# Mutating a nanobody against a Maribacter SprT-like protein

The target is a SprT-like domain-containing protein from Maribacter sp., or possibly one domain of it.

Target sequence: MKKKKIDIPIYGGDLTIYHSKTLKYVRKKHKLVSTNGFDAITFRTYAKNGYARYYLAFKKDVDAGIIAHEALHIVSFIFQDYKIKFQLKNDEPQCYLLEWIVKQVHEFIDEK

The site combines a loop spanning Lys31 to Phe38, strand residues between Ile41 and Tyr46, and the helical residues Arg27, His30, Phe77 and Gln80. The binder is a 122-residue nanobody.

Starting sequence: QVQLQESGGGLVQAGGSLRLSCAASGNTSSINFMGWYRQAPGKERELVAGIFSYGGTLYADSVKGRFTISRDNAKNTVYLQMNSLKPEDTAVYYCAVSRSGNIWIVGDEFYWGQGTQVTVSS

The two are predicted to dock like this:
């Protein structure tokens, strides 16, 4: 099981990425409902002071489509927490954030 | 703040079908996700299927191709069509809604129904 925690630029909070054969550790650590039948998940918690923590966890061999799907959930959580609307006329904020998250995931997967 | 009423459970033979319904009432504004979870005796509650307010669906691998989730937004009602039922599908099925979009952590703005028993006999 591999784990990396990254401060989120601009908005705040942090992102923890889990990469493992199973989601068993993540499920037990965070007291999640059973993830049986799912290869990737996203979720969010808050510290007592309101500090947001975002989580992305996935099994080995998930494809880029699944990673992008889960990363978009993280973008949505961040925008909800910071009261930012998705806008069709000005979509660069959500596009840059999504790009950053996907880059962090790919760099983490490729770490030796 | 949100009340959930499940219906449609029962006893069915393997290979049979059931349709579950769940109606949400109370403060139903801005429901992001409606879904079905199940819990068999001695096992943890698990996500089976869900549908987001804009129509996106998800299914556990064990039910893909057999179960279909749908939603009537005007009625705030979600349906689970369960086909080709197996004894392994035997569980209490719980409807749930999430306003926040968290579907794995139970907590803030997440609501459960009372559950309906589904029993699949061999």
């Amino acid at each position: 099981m591999k784990k990396k925690k990254i401060d989120i630029p601009i908005y705040g909070g942090d992102l923890t990425i889990y990469h493992s054969k199973t989601l068993k550790y993540v499920r037990k650590k965070h007291k999640l409902v059973s993830t049986n039948g799912f290869d990737a998940i996203t979720f969010r918690t808050y510290a007592k002071n309101g500090y947001a923590r975002y989580y992305l966890a996935f099994k080995k061999d998930v494809d880029a489509g699944i990673i992008a799907h889960e990363a978009l959930h993280i973008v949505s959580f961040i925008f909800q927490d910071y009261k930012i609307k998705f806008q069709l006329k000005n979509d660069e904020p959500q596009c840059y954030l999504l790009e950053w998250i996907v880059k962090q995931v790919h760099e983490f997967i490729d770490e030796k | 703040q949100v009340q959930l009423q499940e219906s449609g459970g029962g006893l069915v033979q393997a290979g049979g079908s059931l349709r579950l319904s769940c109606a949400a009432s109370g403060n139903t504004s801005s429901i992001n996700f409606m879904g079905w979870y199940r819990q068999a005796p001695g096992k943890e509650r698990e996500l089976v299927a869900g549908i987001f307010s804009y129509g996106g669906t998800l299914y556990a691998d064990s039910v893909k191709g057999r179960f279909t989730i749908s939603r009537d937004n005007a009625k705030n009602t979600v349906y689970l069509q369960m086909n080709s039922l197996k004894p392994e599908d035997t569980a209490v099925y719980y409807c749930a809604v999430s306003r926040s979009g968290n579907i794995w952590i139970v907590g803030d703005e997440f609501y459960w129904g009372q559950g309906t028993q589904v029993t699949v006999s061999s």

Nothing here is measured: all structures and effects on binding are computed predictions. Numbering is sequential along each chain and follows no antibody scheme. Each candidate carries mutations in the nanobody and is compared with the baseline, the best design so far.

## Leu58Phe

Would Leu58Phe bind the target more weakly than the baseline, or more strongly?

Result: Much more weakly, the prediction says. Leu58 in CDR2 rests against target Phe38, but with phenylalanine the complex has no reliable placement. A rigid ring may fit here less well than leucine's branched chain.

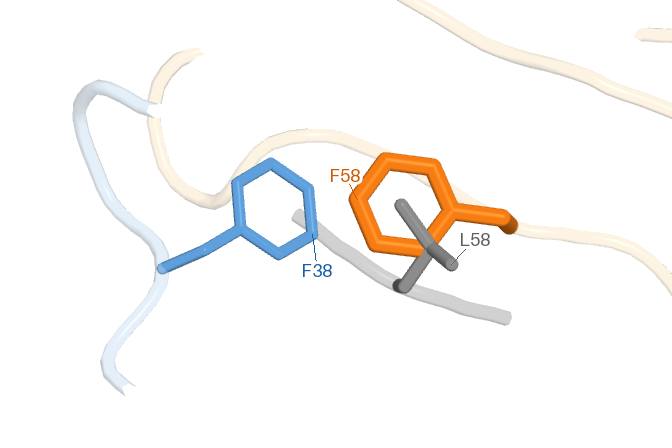
Leu58Phe beside target Phe38, with the old side chain gray, the new one orange and target residues blue. Only one of the repeated predictions is pictured each time, with dashes for its possible hydrogen bonds; the discussion ignores those that don't recur across predictions.

## Phe52Ile and Gly101Ser

Would Phe52Ile with Gly101Ser make a stronger or a weaker binder?

Result: Far weaker, as modelled. Phe52 in CDR2 has no consistent target contact, and Gly101 in CDR3 only grazes target Phe77. Such sparse contacts do not explain why the binding mode becomes uncertain.

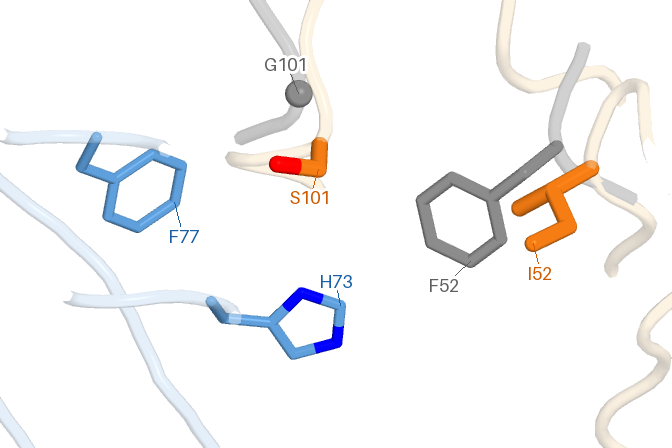
Gly101Ser and Phe52Ile with target His73 and Phe77.

## Ile103Ser and Ile105Trp

Does Ile103Ser with Ile105Trp bind better or worse?

Result: Worse; predicted binding drops sharply, with no dependable pose. In baseline CDR3, Ile103 brushes target Val33, and Ile105 nestles against target Leu32 and Phe43. Tryptophan may be too bulky there, though serine could also be responsible.

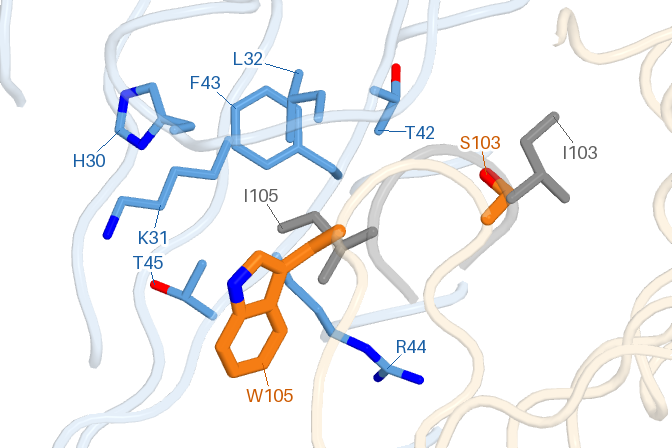
Ile105Trp and Ile103Ser near target Leu32 and Phe43.

## Leu58Tyr

Would Leu58Tyr hold the target more weakly or more tightly?

Result: Much more weakly, going by the prediction. Leucine's contact with target Phe38 gives way to an uncertain pose. Both aromatic replacements fare poorly on their own, suggesting that the ring is the difficulty.

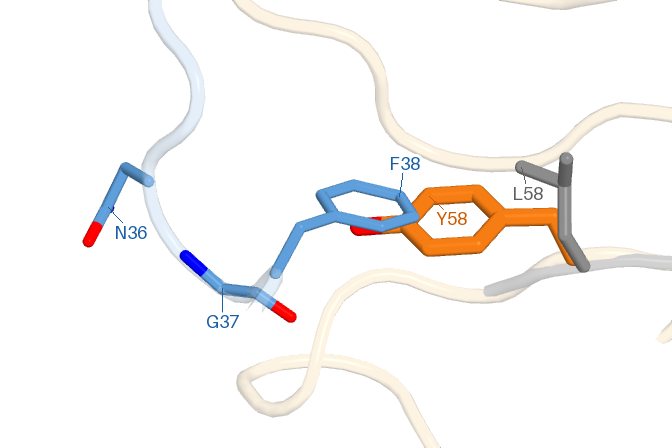
Leu58Tyr, laid onto the earlier design's pose, near target Asn36, Gly37 and Phe38.

## Tyr59Ala and Ser100Phe

Would Tyr59Ala with Ser100Phe be a stronger or a weaker candidate?

Result: Far weaker, it seems from the model, which cannot place it reliably. Tyr59 in CDR2 only skims target Phe38, while Ser100 in CDR3 makes a backbone hydrogen bond to target Arg44. Phenylalanine might crowd that bond, or losing tyrosine might unsettle CDR2.

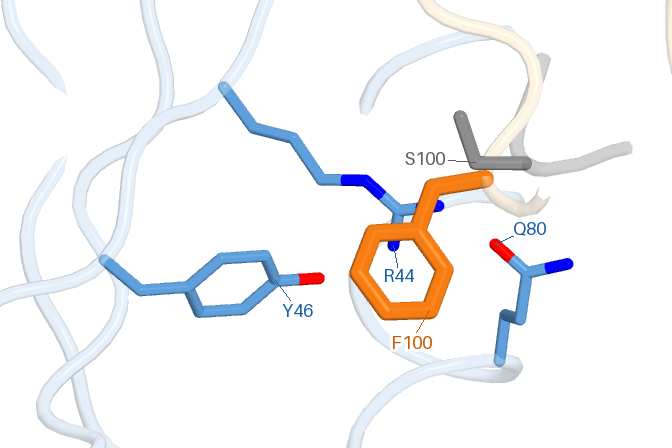
Ser100Phe near target Arg44, Tyr46 and Gln80.

## Tyr54Asp, Trp104Phe and Val106Pro

Is binding better or worse with Tyr54Asp, Trp104Phe and Val106Pro?

Result: Predicted binding is much worse, and the pose is unresolved. Baseline Trp104 in CDR3 lies against target Leu32, Val33, Thr35, Phe38 and Ile41, with a backbone hydrogen bond to Val33. Nearby Val106 grazes target Val33, and Tyr54 in CDR2 has no stable contact. This candidate cannot show which mutation matters.

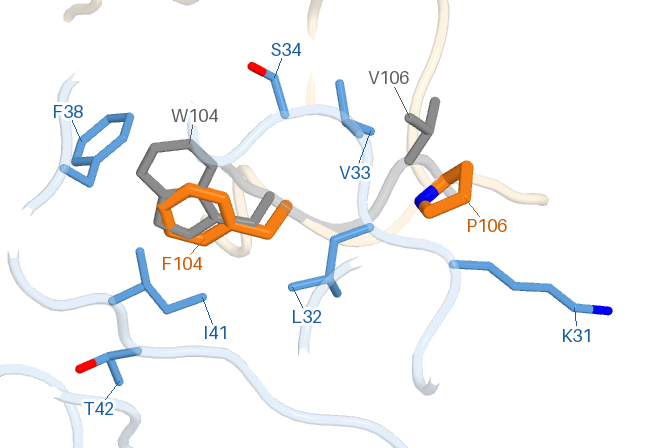
Trp104Phe and Val106Pro near target Leu32, Val33, Phe38 and Ile41.

## Ser100Gly and Ile103Leu

Would Ser100Gly with Ile103Leu weaken binding or strengthen it?

Result: Weaken it greatly, by prediction. Neither Ser100's bond to target Arg44 nor Ile103's light touch on target Val33 can be traced in the uncertain complex. Both mutations alter backbone preferences and could loosen CDR3.

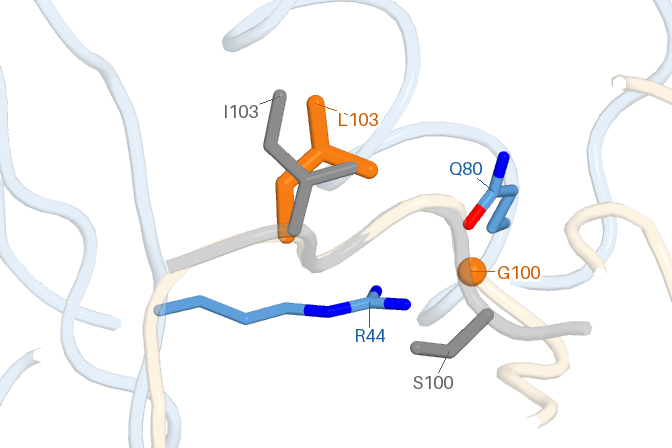
Ser100Gly and Ile103Leu with target Arg44 and Gln80.

## Ser100Gln and Trp104Met

Would Ser100Gln with Trp104Met make a stronger or a weaker binder?

Result: Far weaker, as computed, with no settled binding mode. Glutamine lengthens the residue bonded to target Arg44. Methionine stays hydrophobic but lacks the flat ring lying against target Phe38 and Ile41. Either change could be costly.

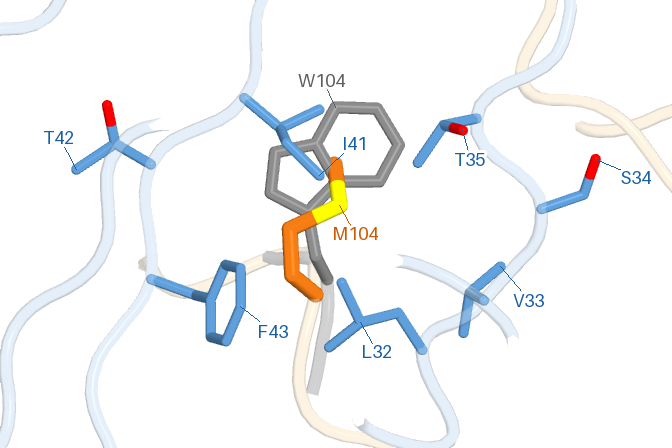
Trp104Met near target Leu32, Val33, Thr35 and Ile41.

## Asn102Trp

Does Asn102Trp bind better or worse than the baseline?

Result: Worse; expected binding falls steeply. Asn102 in CDR3 hydrogen-bonds to the backbone of target Arg44, whereas the mutant finds no trustworthy pose. Tryptophan probably cannot reproduce the geometry of that small amide.

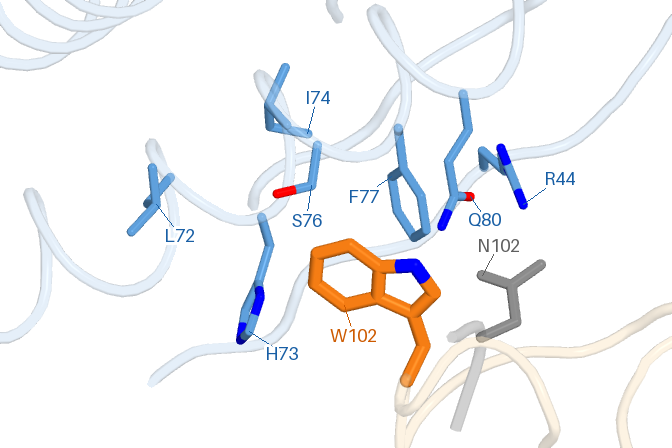
Asn102Trp near target Arg44, His73, Phe77 and Gln80.

## Ser100Ile and Trp104Ile

Would Ser100Ile with Trp104Ile bind more weakly or more strongly?

Result: Much more weakly, the model suggests, and its placement is doubtful. The pair removes a hydroxyl beside target Arg44 and the ring covering the target's hydrophobic patch around Phe38. Their effects cannot be separated.

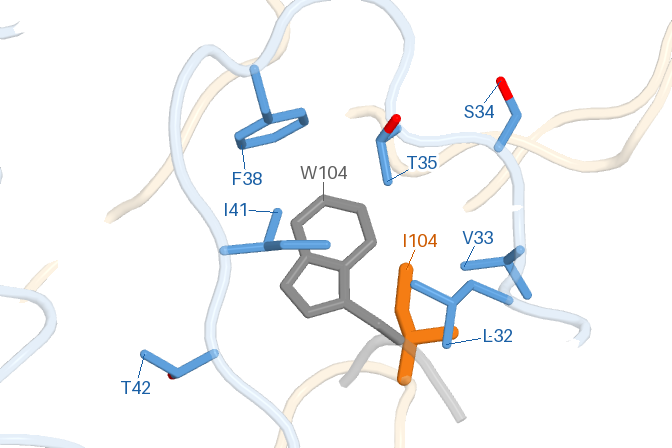
Trp104Ile, laid onto the earlier design's pose, near target Val33, Phe38 and Ile41.

## Asn32Leu and Ile105Tyr

Would Asn32Leu with Ile105Tyr be a stronger or a weaker candidate?

Result: Stronger, as predicted, so it becomes the baseline. Tyr105 keeps isoleucine's contacts with target Leu32 and Phe43 and also reaches Thr45. In CDR1, the new leucine brushes target Arg44 and Gln80, where asparagine had no regular partner. Tyrosine's longer reach is a plausible benefit, but is not isolated.

Elsewhere, binder Trp104 trades its packing on target Val33 for Ser34. Framework Ala60 and Asp61 stop packing against target Phe38 and Gly37, respectively.

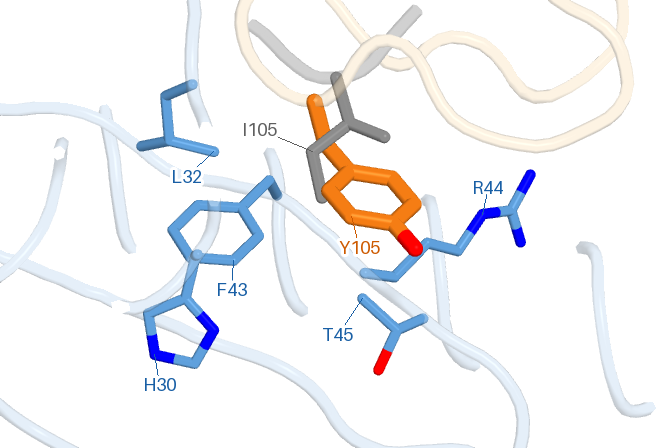
Ile105Tyr near target Leu32, Phe43 and Thr45.

## Val106Pro

Does Val106Pro bind better or worse than the baseline?

Result: Better; predicted binding improves, and the mutation is carried forward. Valine only skims target Lys31 and Val33, whereas proline sits against Val33. Binder Trp104 loses its contact with target Ser34. Proline may help through nonpolar packing and by stiffening CDR3, so the earlier triple mutant's setback probably came from its other changes or its different background.

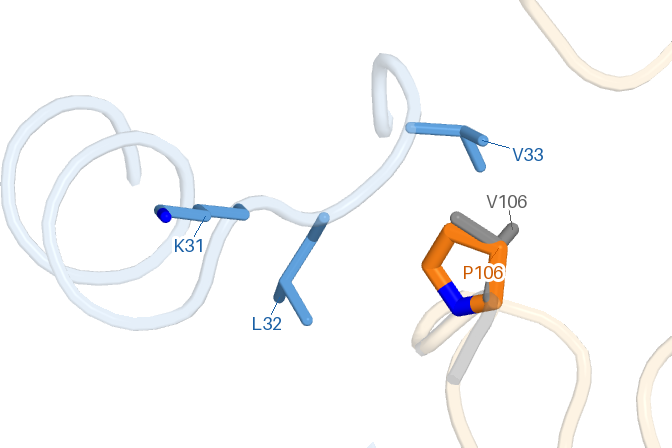
Val106Pro near target Lys31, Leu32 and Val33.

## Ser100Thr, Trp104Phe and Glu109Gly

Would Ser100Thr, Trp104Phe and Glu109Gly together weaken or strengthen binding?

Result: Strengthen it, by prediction, and all three join the baseline. Thr100 keeps the backbone bond to target Arg44 and now packs against it too, plausibly through its added methyl. Phe104 retains the backbone bond to target Val33 and contacts with Thr35, Phe38 and Ile41, while exchanging Leu32 packing for Val33. Position 109 in CDR3 has no lasting contact before or after.

No single mutation can take the credit. With Trp104Phe and Val106Pro both accommodated, Tyr54Asp becomes the suspect in the earlier triple mutant, although the backgrounds differ.

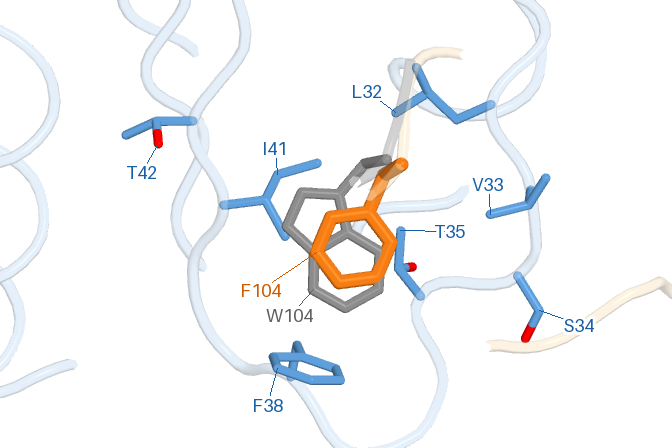
Trp104Phe near target Val33, Thr35, Phe38 and Ile41.

## Leu58Tyr, Ile103Thr and Tyr105Phe

Would Leu58Tyr, Ile103Thr and Tyr105Phe give a stronger or a weaker binder?

Result: Far weaker, as modelled, with no reliable pose. In the baseline, Leu58 and Ile103 just brush target Phe38 and Val33, respectively, while Tyr105 covers target Leu32, Phe43 and Thr45. Leu58Tyr was already damaging alone, so this does not show that tyrosine's hydroxyl is needed at 105.

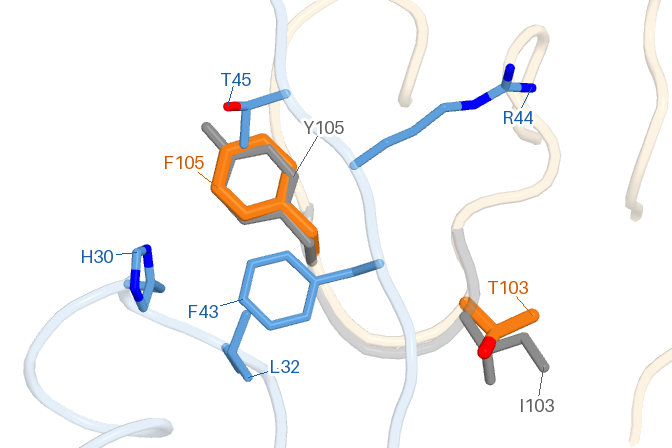
Tyr105Phe and Ile103Thr near target Leu32, Phe43 and Thr45.

## Gly101Pro, Asn102Val and Phe104Val

Is binding better or worse with Gly101Pro, Asn102Val and Phe104Val?

Result: Much worse in the prediction, with the pose left uncertain. Proline constrains a position that grazes target Arg44 and Phe77. Valine at 102 removes the amide that touches target Phe43 and bonds to Arg44's backbone, and valine at 104 removes the ring beside target Phe38. Any of these could contribute.

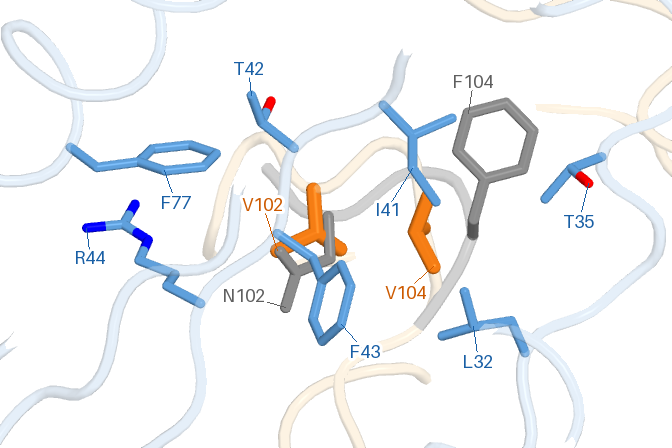
Phe104Val and Asn102Val, laid onto the earlier design's pose, near target Ile41, Phe43 and Arg44.

## Gly101Ile, Phe104Gly and Tyr105Thr

Would Gly101Ile, Phe104Gly and Tyr105Thr bind more weakly or more strongly?

Result: Much more weakly, as computed, and no clear pose emerges. Isoleucine adds bulk near target Arg44 and Phe77. The other mutations strip away the rings covering target Val33, Phe38, Leu32 and Phe43, probably leaving too little hydrophobic contact.

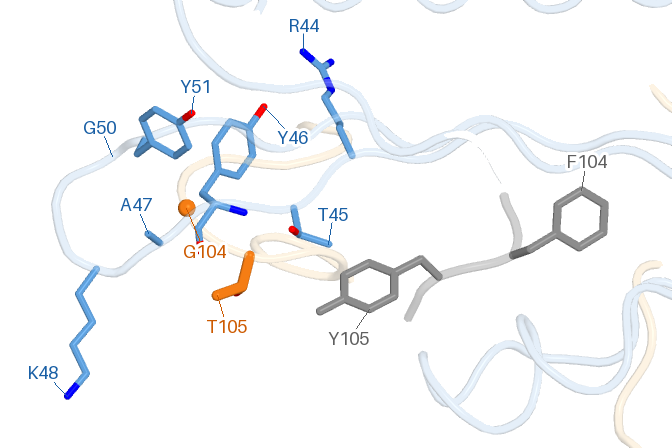
Phe104Gly and Tyr105Thr, laid onto the earlier design's pose, with target Arg44, Thr45 and Tyr46.

## Ile103Pro and Tyr105Leu

Would Ile103Pro with Tyr105Leu be a stronger or a weaker candidate?

Result: Far weaker, according to the prediction. Leu105 keeps target Leu32 but loses Phe43 and Thr45. Pro103 grazes target Val33, as isoleucine did, and also Thr42. Binder Glu46 gains a hydrogen bond to target Asn36, and binder Phe52 and Ala60 meet target His73 and Phe38, respectively. These gains apparently cannot offset the lost strand contacts or possible strain from proline.

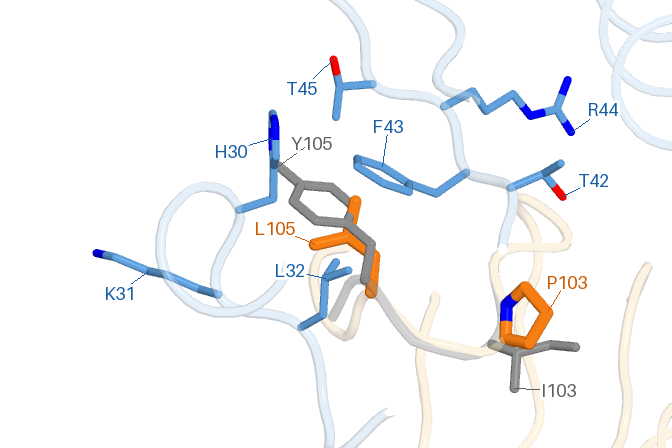
Tyr105Leu and Ile103Pro near target Leu32, Thr42, Phe43 and Thr45.

## The final design

The best design carries Asn32Leu, Ser100Thr, Trp104Phe, Ile105Tyr, Val106Pro and Glu109Gly. It is predicted to bind far better than the start, with a confidently modelled interface.

Final sequence: QVQLQESGGGLVQAGGSLRLSCAASGNTSSILFMGWYRQAPGKERELVAGIFSYGGTLYADSVKGRFTISRDNAKNTVYLQMNSLKPEDTAVYYCAVSRTGNIFYPGDGFYWGQGTQVTVSS

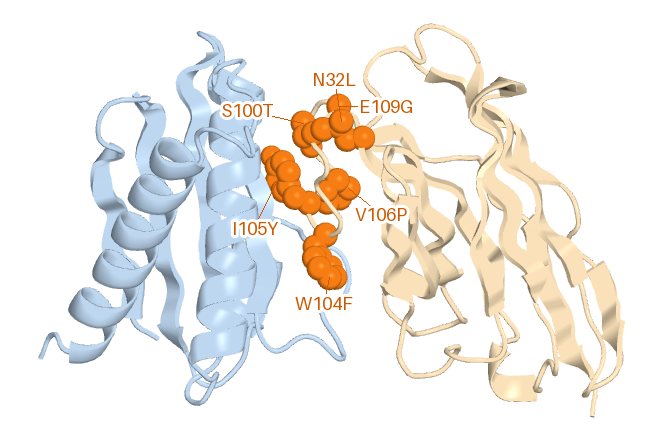
The whole final complex, with the target pale blue, the binder pale orange and side chains that differ from the start as orange spheres.

## What this target wants from a binder

The predictions favor a CDR3 that combines backbone hydrogen bonds with aromatic packing. Small polar residues, Thr100 and Asn102, engage target Arg44. An aromatic ring at 104 covers target Val33, Thr35, Phe38 and Ile41, while Tyr105 spans target Leu32, Phe43 and Thr45. Proline is favored over valine at 106, perhaps for loop shape, since its Val33 packing is not evident in the final interface.

The framework also contributes. Binder Tyr37 and Trp112 meet target Val33, and binder Leu47 meets target Phe38. Binder Glu44 forms a salt bridge with target Arg27, and binder Arg45 pairs its backbone with target Ser34. None of these framework positions was varied.

The clearest things to avoid are phenylalanine or tyrosine at 58 and tryptophan at 102. Non-aromatic residues at 104, smaller ones at 105, and replacements for Gly101 or Ile103 also accompany poor predictions, but only alongside other mutations, so those warnings are less certain.